Mutations in a nanobody directed at a digenean LIM domain protein

The target was a LIM zinc-binding domain-containing protein from Digenea, possibly a single domain of it, with the sequence: MPKTEKCVRCGKSVYANERMEAGDKIWHRLCFRCSVCDMSLNLNNYAQSDQILYCKKHYQENVLAKNTQTPI

The starting binder was a nanobody (VHH) of 120 residues: QVQLQESGGGLVQPGGSLRLSCAASGSISSFANVGWYRQDPGKGRELVALIYGLGTTVYAGSVKGRFTISRDNAKNTVYLEMSSLKPEDTAVYYCNADVPISSTRLERFWGQGTQVTVSS

Co-folded model of the target and the binder:
């Protein structure tokens, strides 16, 4: 890897053993956490809206609940 | 220990504007992110806006286009400029900093909160 990749959250360099890629952005594994409750996330349990990471619970509460005020 | 002190809350009419400030005791350029959350009584905290360490600003969908987050690294201060305020923006607003305390841990710090009330 000739380029130094930067974590979108903390701005510091990310190396292969700590690298997460999600939403076209690079994250440290340490930085890949729910923005509301700070629980650790992985590629199987995260959700994302507007470049904000959520666990499924807080995605439901902060994104889906607020966007479904007019159900179909 | 990072200490955060909010100011600028108050009572405002719908459609009005407020500017919140958050003074930090540490260098905010060293934090992973800084931002603002809000909380209704009896509910959990909701993310409002963040500034990431790379400088990217992000907003919850409900405030996008109406709120602007900014920071002044020289003054170690984070701002939230709120416009076109609605009654549903009524909440206690908390300043947040997420700080790397080791190579494997982030720690979250919170201010005391400032009340914003939007009511006619």

The site on the target comprised a loop from Lys6 to Gly11, a second from Arg33 to Asp38, the stretch from Asp50 to Leu53, the strand residues Lys25 and Trp27, and the helical residues Leu30, Cys31, Asn62 and Lys66. The nanobody met it with all three complementarity-determining regions (CDRs) and part of its framework. Residues are numbered sequentially along each chain, without an antibody numbering scheme.

All structures and outcomes reported here were computed, and no affinity was measured. Each mutant was built from and compared with the best design up to that point, called the reference, which was initially the starting nanobody.

1. Following Asp98Arg in CDR3, predicted affinity for the target decreased relative to the reference. Asp98 had formed a salt bridge with target Arg9, whereas the mutant could not be placed on the target with confidence. The reversal probably left Arg9 facing a like charge with no acidic partner nearby.

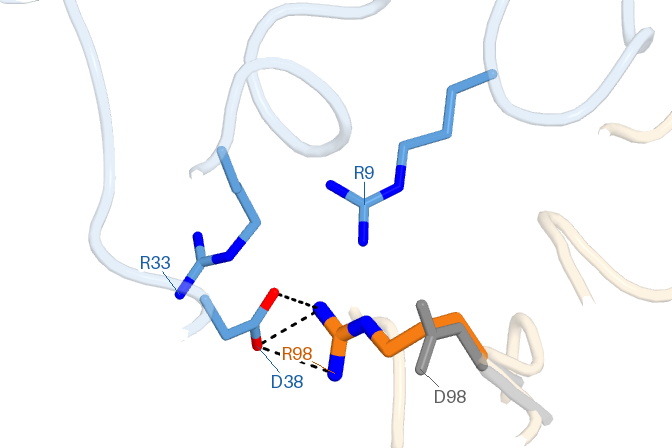
Asp98Arg with target Arg9, Arg33 and Asp38, showing the old side chain in gray, the new one in orange and the target's residues in blue. Throughout, dashed lines are the polar contacts of just the one model drawn; only those that persist from model to model count as bonds in the text.

2. The predicted consequence of Val58Gln in CDR2 was weakened binding. Valine had rested against target Ile52, and no reliable binding arrangement emerged with glutamine. A longer, polar side chain was presumably a poor partner for this hydrophobic residue.

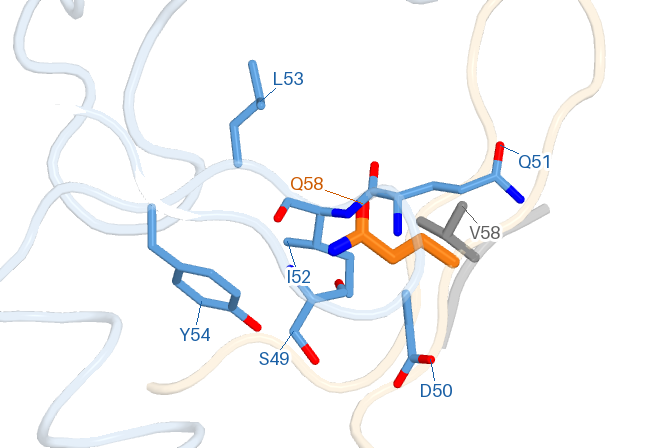
Val58Gln, laid onto the earlier design's pose, with target residues Ser49 to Tyr54.

3. The modelled effect of Arg108Leu in CDR3 on binding was approximately neutral. Arginine had hydrogen-bonded to the backbone of target Ser35 and Val36 and lain against target Asp38; leucine kept only the Asp38 contact. Elsewhere, binder Gly53 gained a backbone hydrogen bond with target Val8, and binder Tyr52 lost contact with target Arg9. The arginine's hydrogen bonds thus seemed dispensable or compensated here. The reference was retained.

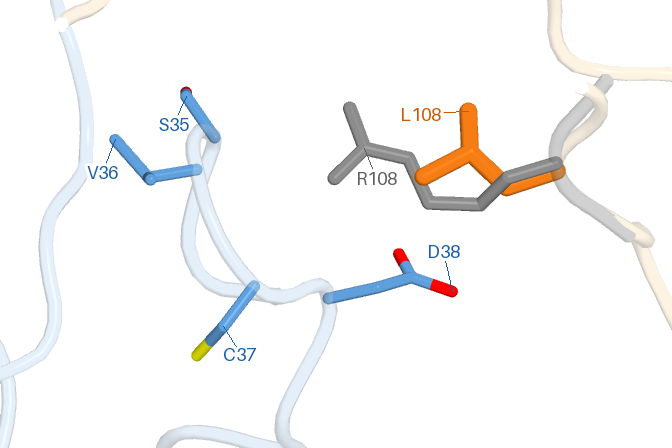
Arg108Leu with target Ser35, Val36, Cys37 and Asp38.

4. Thr56Ile in CDR2, when placed in the reference, shifted predicted binding favorably. Threonine had only grazed target Gln51, while isoleucine also reached lightly toward target Val8 and Lys25. The larger, nonpolar side chain may have covered this edge of the site better, although such faint contacts explain little. Binder Gly53 gained a backbone hydrogen bond with target Val8, but so had it in the neutral mutant 3. This design became the reference.

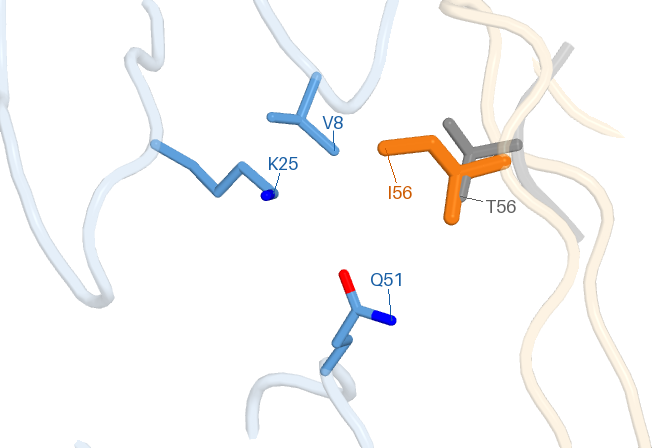
Thr56Ile with target Val8, Lys25 and Gln51.

5. Judged against the new reference, Ile56Val with Arg108Leu conferred diminished predicted binding. Valine no longer reached target Val8 or Lys25. Leucine again gave up the hydrogen bonds to target Ser35 and Val36, though it also removed a positive charge close to target Arg9. Binder Tyr52 replaced binder Val58 against target Gln51, and the salt bridge from binder Lys64 to target Asp50 disappeared. The earlier neutrality of Arg108Leu pointed toward the shortening at position 56, but that mutation was not tested alone.

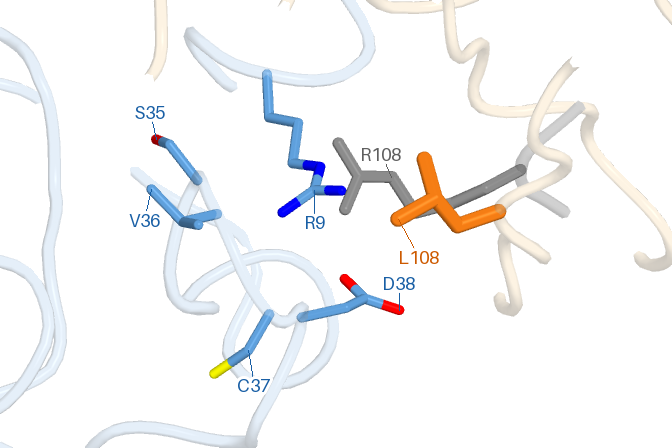
Arg108Leu with target Arg9 and residues Ser35 to Asp38.

6. After Gly53Thr in CDR2, computed affinity was greatly reduced. Gly53 had made backbone hydrogen bonds with the backbone of target Val8 and Arg9, and the mutant's position on the target was uncertain. Glycine permits close approach and unusual backbone angles, either of which a branched side chain could have obstructed.

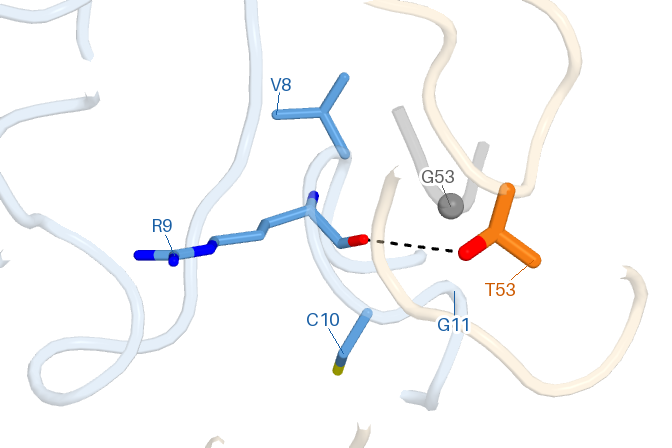
Gly53Thr with target Val8, Arg9, Cys10 and Gly11.

7. Following Gly53Met with Asp98Gln, predicted affinity fell sharply, and no dependable complex was obtained. Methionine added bulk where the two backbones had paired, and glutamine removed the charge that had bridged to target Arg9. Either could have been responsible.

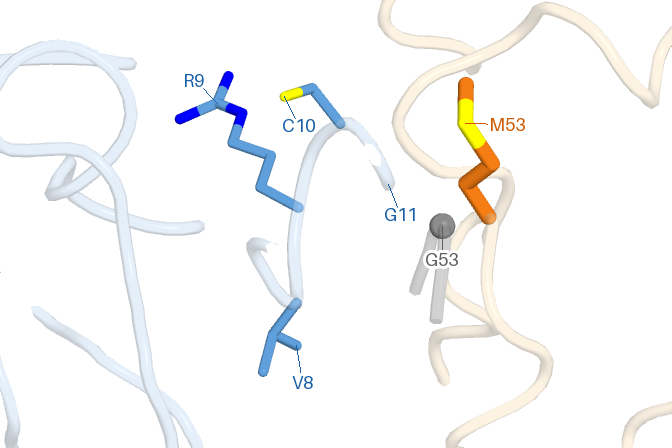
Gly53Met with target Val8, Arg9, Cys10 and Gly11.

8. The predicted consequence of Asp98Arg, now in the reference carrying Ile56, was severely weakened binding. As in mutant 1, the salt bridge with target Arg9 was given up and the nanobody could not be confidently positioned. Ile56 evidently did not make up for the loss of this acidic partner.

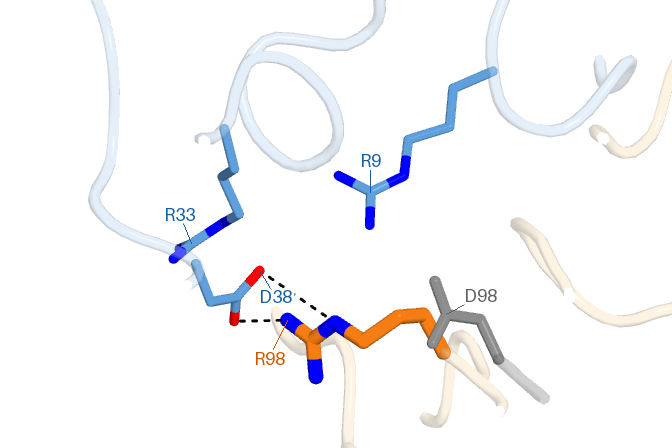
Asp98Arg with target Arg9, Arg33 and Asp38.

9. The modelled effect of Leu54Pro in CDR2 on binding was a large reduction. Leucine had lain against target Lys6 and Val8 and formed a backbone hydrogen bond with Val8; the proline mutant yielded no trustworthy placement. Proline lacks an amide hydrogen and restricts the backbone, so it probably disrupted the pairing of the two loops.

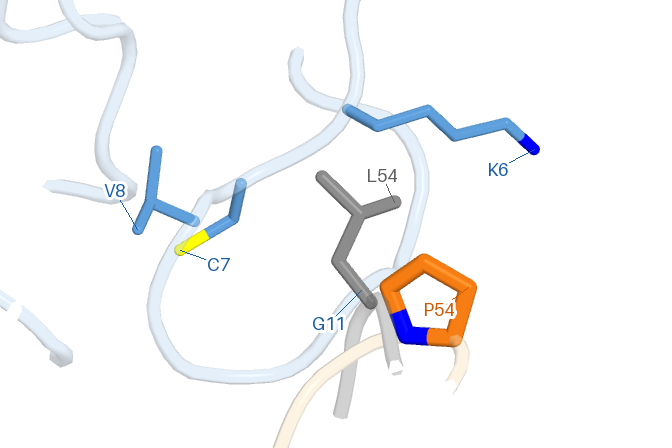
Leu54Pro with target Lys6, Cys7, Val8 and Gly11.

10. Asn33Trp in CDR1 and Tyr52Ser in CDR2 together shifted predicted binding very unfavorably, leaving the arrangement of the complex unresolved. In this reference Asn33 had only brushed target Arg9, whereas Tyr52 had contacted target Val8 and Trp27 and hydrogen-bonded to the backbone of target Gln51. Serine was likely too short to span these partners, but crowding by tryptophan could not be excluded.

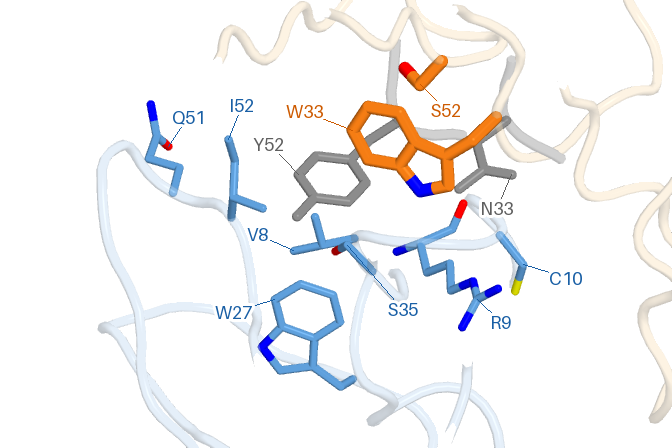
Tyr52Ser and Asn33Trp, laid onto the earlier design's pose, with target residues including Val8, Arg9, Trp27 and Gln51.

11. Judged against the reference, the combination of Asn33Tyr, Leu54Gln and Thr104Ser in CDR3 conferred diminished predicted binding. Tyr33 gained both a hydrogen bond and close contact with target Arg9. Gln54 kept its interactions with target Val8 but lost target Lys6, and Ser104 only skimmed target Leu30, against which threonine had rested. The lost nonpolar contact may have outweighed the gain, though the mutations were not separated.

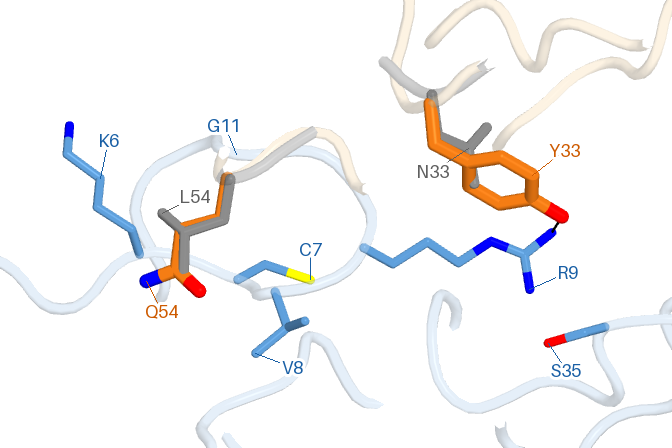
Leu54Gln and Asn33Tyr with target residues including Lys6, Val8 and Arg9.

12. After Asn33Gln with the CDR3 mutations Pro100Ile and Leu106Met, computed affinity improved. The longer Gln33 settled against target Arg9, Met106 contacted target Cys10 where leucine had met Arg9, and Ile100, like proline, lay only marginally against target Lys12. Binder Arg108 also gained a salt bridge with target Asp38. A closer fit around Arg9 and Cys10 was plausible, but no single mutation could be credited. All three were carried into the new reference.

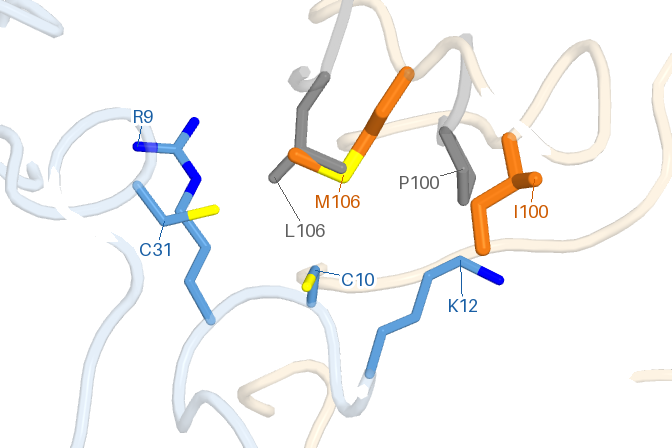
Leu106Met and Pro100Ile with target Arg9, Cys10, Lys12 and Cys31.

13. Following Gln33Asp, predicted affinity decreased steeply. Aspartate kept the contact with target Arg9 and added both a salt bridge and a backbone hydrogen bond to it, so the contacts did not explain the result. One possibility was that Asp33 and the binder's existing Asp98, both drawn to the same arginine, concentrated too much negative charge there.

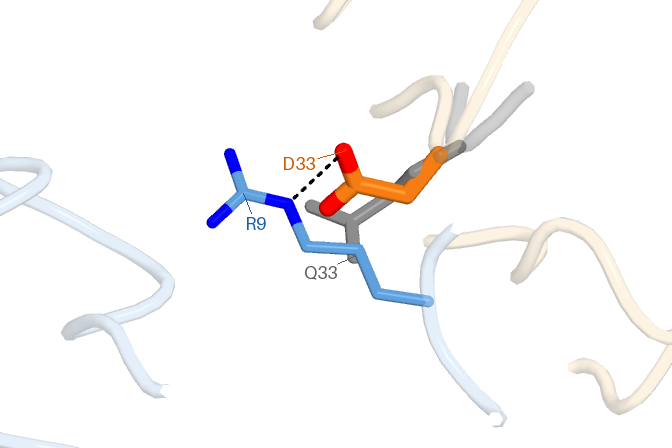
Gln33Asp with target Arg9.

14. The predicted consequence of Gln33Asp with Asp98Arg was strengthened binding. Asp33 took over the salt bridge with target Arg9. Arg98 lay against Arg9 despite their like charges, hydrogen-bonded to the backbone of target Ser35 and formed a salt bridge with target Asp38. Smaller shifts followed: binder Tyr52 and Leu54 gained contact with target Arg9 and Gly11, respectively, while binder Gly53 lost its hydrogen bond with target Val8. Each mutation had been unfavorable alone, Asp98Arg in earlier references, which suggested that they depended on one another. Moving the acid to position 33 apparently kept Arg9 paired and freed position 98 to reach the second target loop. This design became the reference.

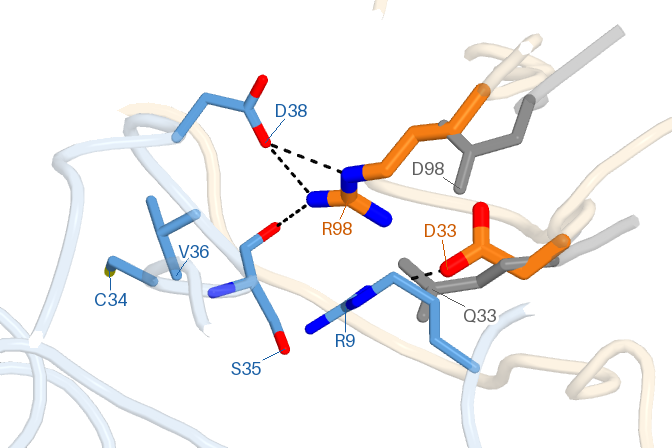
Asp98Arg and Gln33Asp with target Arg9, Cys34, Ser35, Val36 and Asp38.

15. The modelled effect of Tyr52Lys, Gly53Ser and Arg105Leu in CDR3 on binding was a marked reduction, and no binding mode could be assigned with confidence. Lysine put a positive charge in place of the ring beside target Val8, Arg9 and Trp27, while serine added a side chain where glycine had paired with the Arg9 backbone. Arg105 had scarcely reached target Leu30, making the CDR2 mutations the likelier, though unproven, causes.

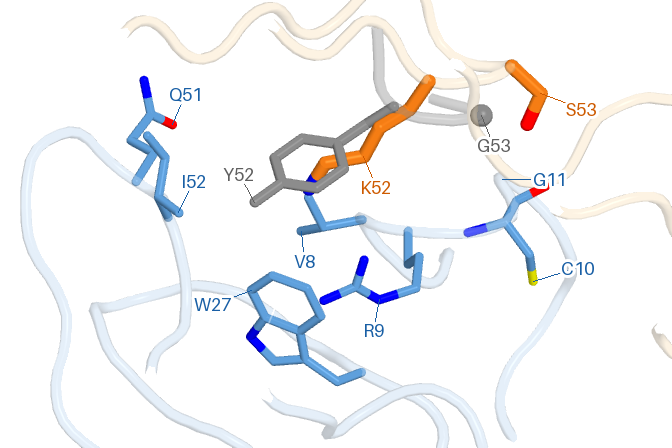
Tyr52Lys and Gly53Ser, laid onto the earlier design's pose, with target residues including Val8, Arg9, Trp27 and Gln51.

16. Arg108Asp, when placed in the reference, moved predicted binding strongly in the unfavorable direction. The hydrogen bonds to target Ser35 and Val36 were lost, and the new carboxylate sat close to target Asp38. Binder Ala32, Asp33 and Tyr37 also lost interactions, while binder Ser30, Leu47 and Leu50 gained others. Because uncharged leucine had been tolerated in mutant 3, repulsion from Asp38 seemed a better explanation than the missing hydrogen bonds alone.

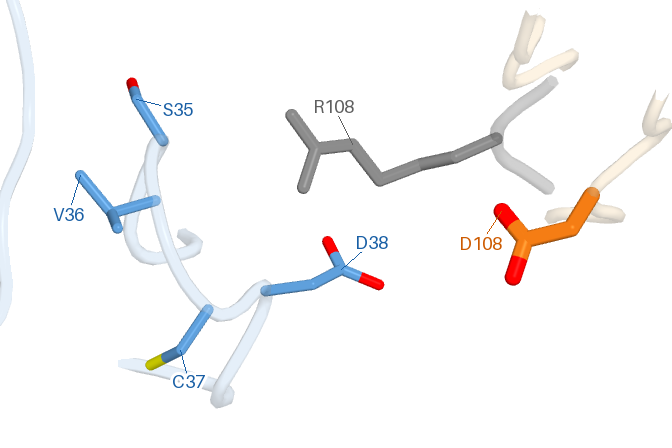
Arg108Asp with target Ser35, Val36, Cys37 and Asp38.

17. Judged against the reference, Tyr52Asp with Met106Ile conferred much poorer predicted binding, with no credible placement on the target. Aspartate removed the aromatic surface that had met target Val8, Arg9 and Trp27. Branched isoleucine replaced a flexible methionine that by then contacted target Arg9, Leu30 and Cys31. Either loss of fit could have accounted for the outcome.

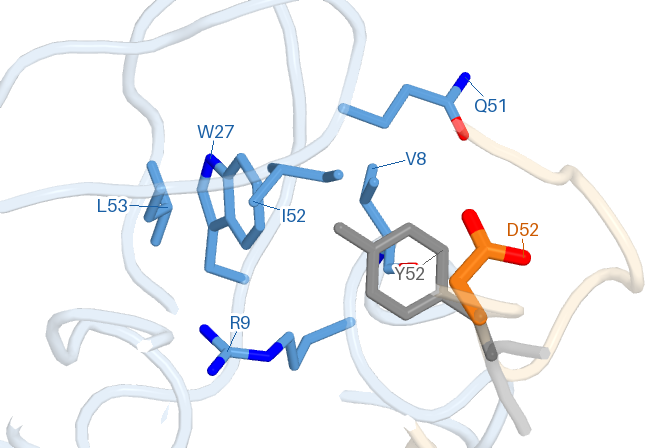
Tyr52Asp with target Val8, Arg9, Trp27, Gln51, Ile52 and Leu53.

The best design overall was mutant 14, which differed from the start by Asn33Asp, Thr56Ile, Asp98Arg, Pro100Ile and Leu106Met. It was predicted to bind far better than the starting nanobody, although its modelled interface was only moderately confident. Its sequence was: QVQLQESGGGLVQPGGSLRLSCAASGSISSFADVGWYRQDPGKGRELVALIYGLGITVYAGSVKGRFTISRDNAKNTVYLEMSSLKPEDTAVYYCNARVIISSTRMERFWGQGTQVTVSS

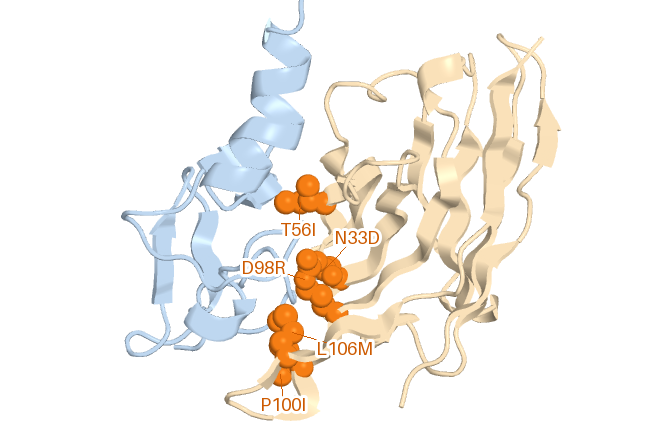
The whole final complex, with the target in pale blue, the binder in pale orange and the side chains that differ from the start as orange spheres.

The predictions favored a binder that gave target Arg9 one acidic partner, best supplied by Asp33 together with an Arg98 reaching target Ser35 and Asp38. In CDR2 they favored glycine at 53 and leucine at 54 for close backbone pairing with target Val8 and Arg9, isoleucine at 56, and a small hydrophobic residue at 58 against target Ile52. Tyrosine at 52 appeared important for spanning target Val8, Trp27 and Gln51, although it was only ever replaced alongside other mutations. In CDR3, Ile100 and Met106 accompanied a predicted gain without being isolated, and position 108 accepted arginine or, in the starting design, leucine. Framework residues Tyr37, Glu46, Leu47 and Lys64 contacted target Ser35, Lys66, Ile52 and Asp50, respectively, but were not varied.

The predictions disfavored a side chain at binder position 53, proline at 54, glutamine at 58 and an acid at 108 beside target Asp38. They also disfavored having acids at both 33 and 98, or at neither, so these two positions were best designed as a pair.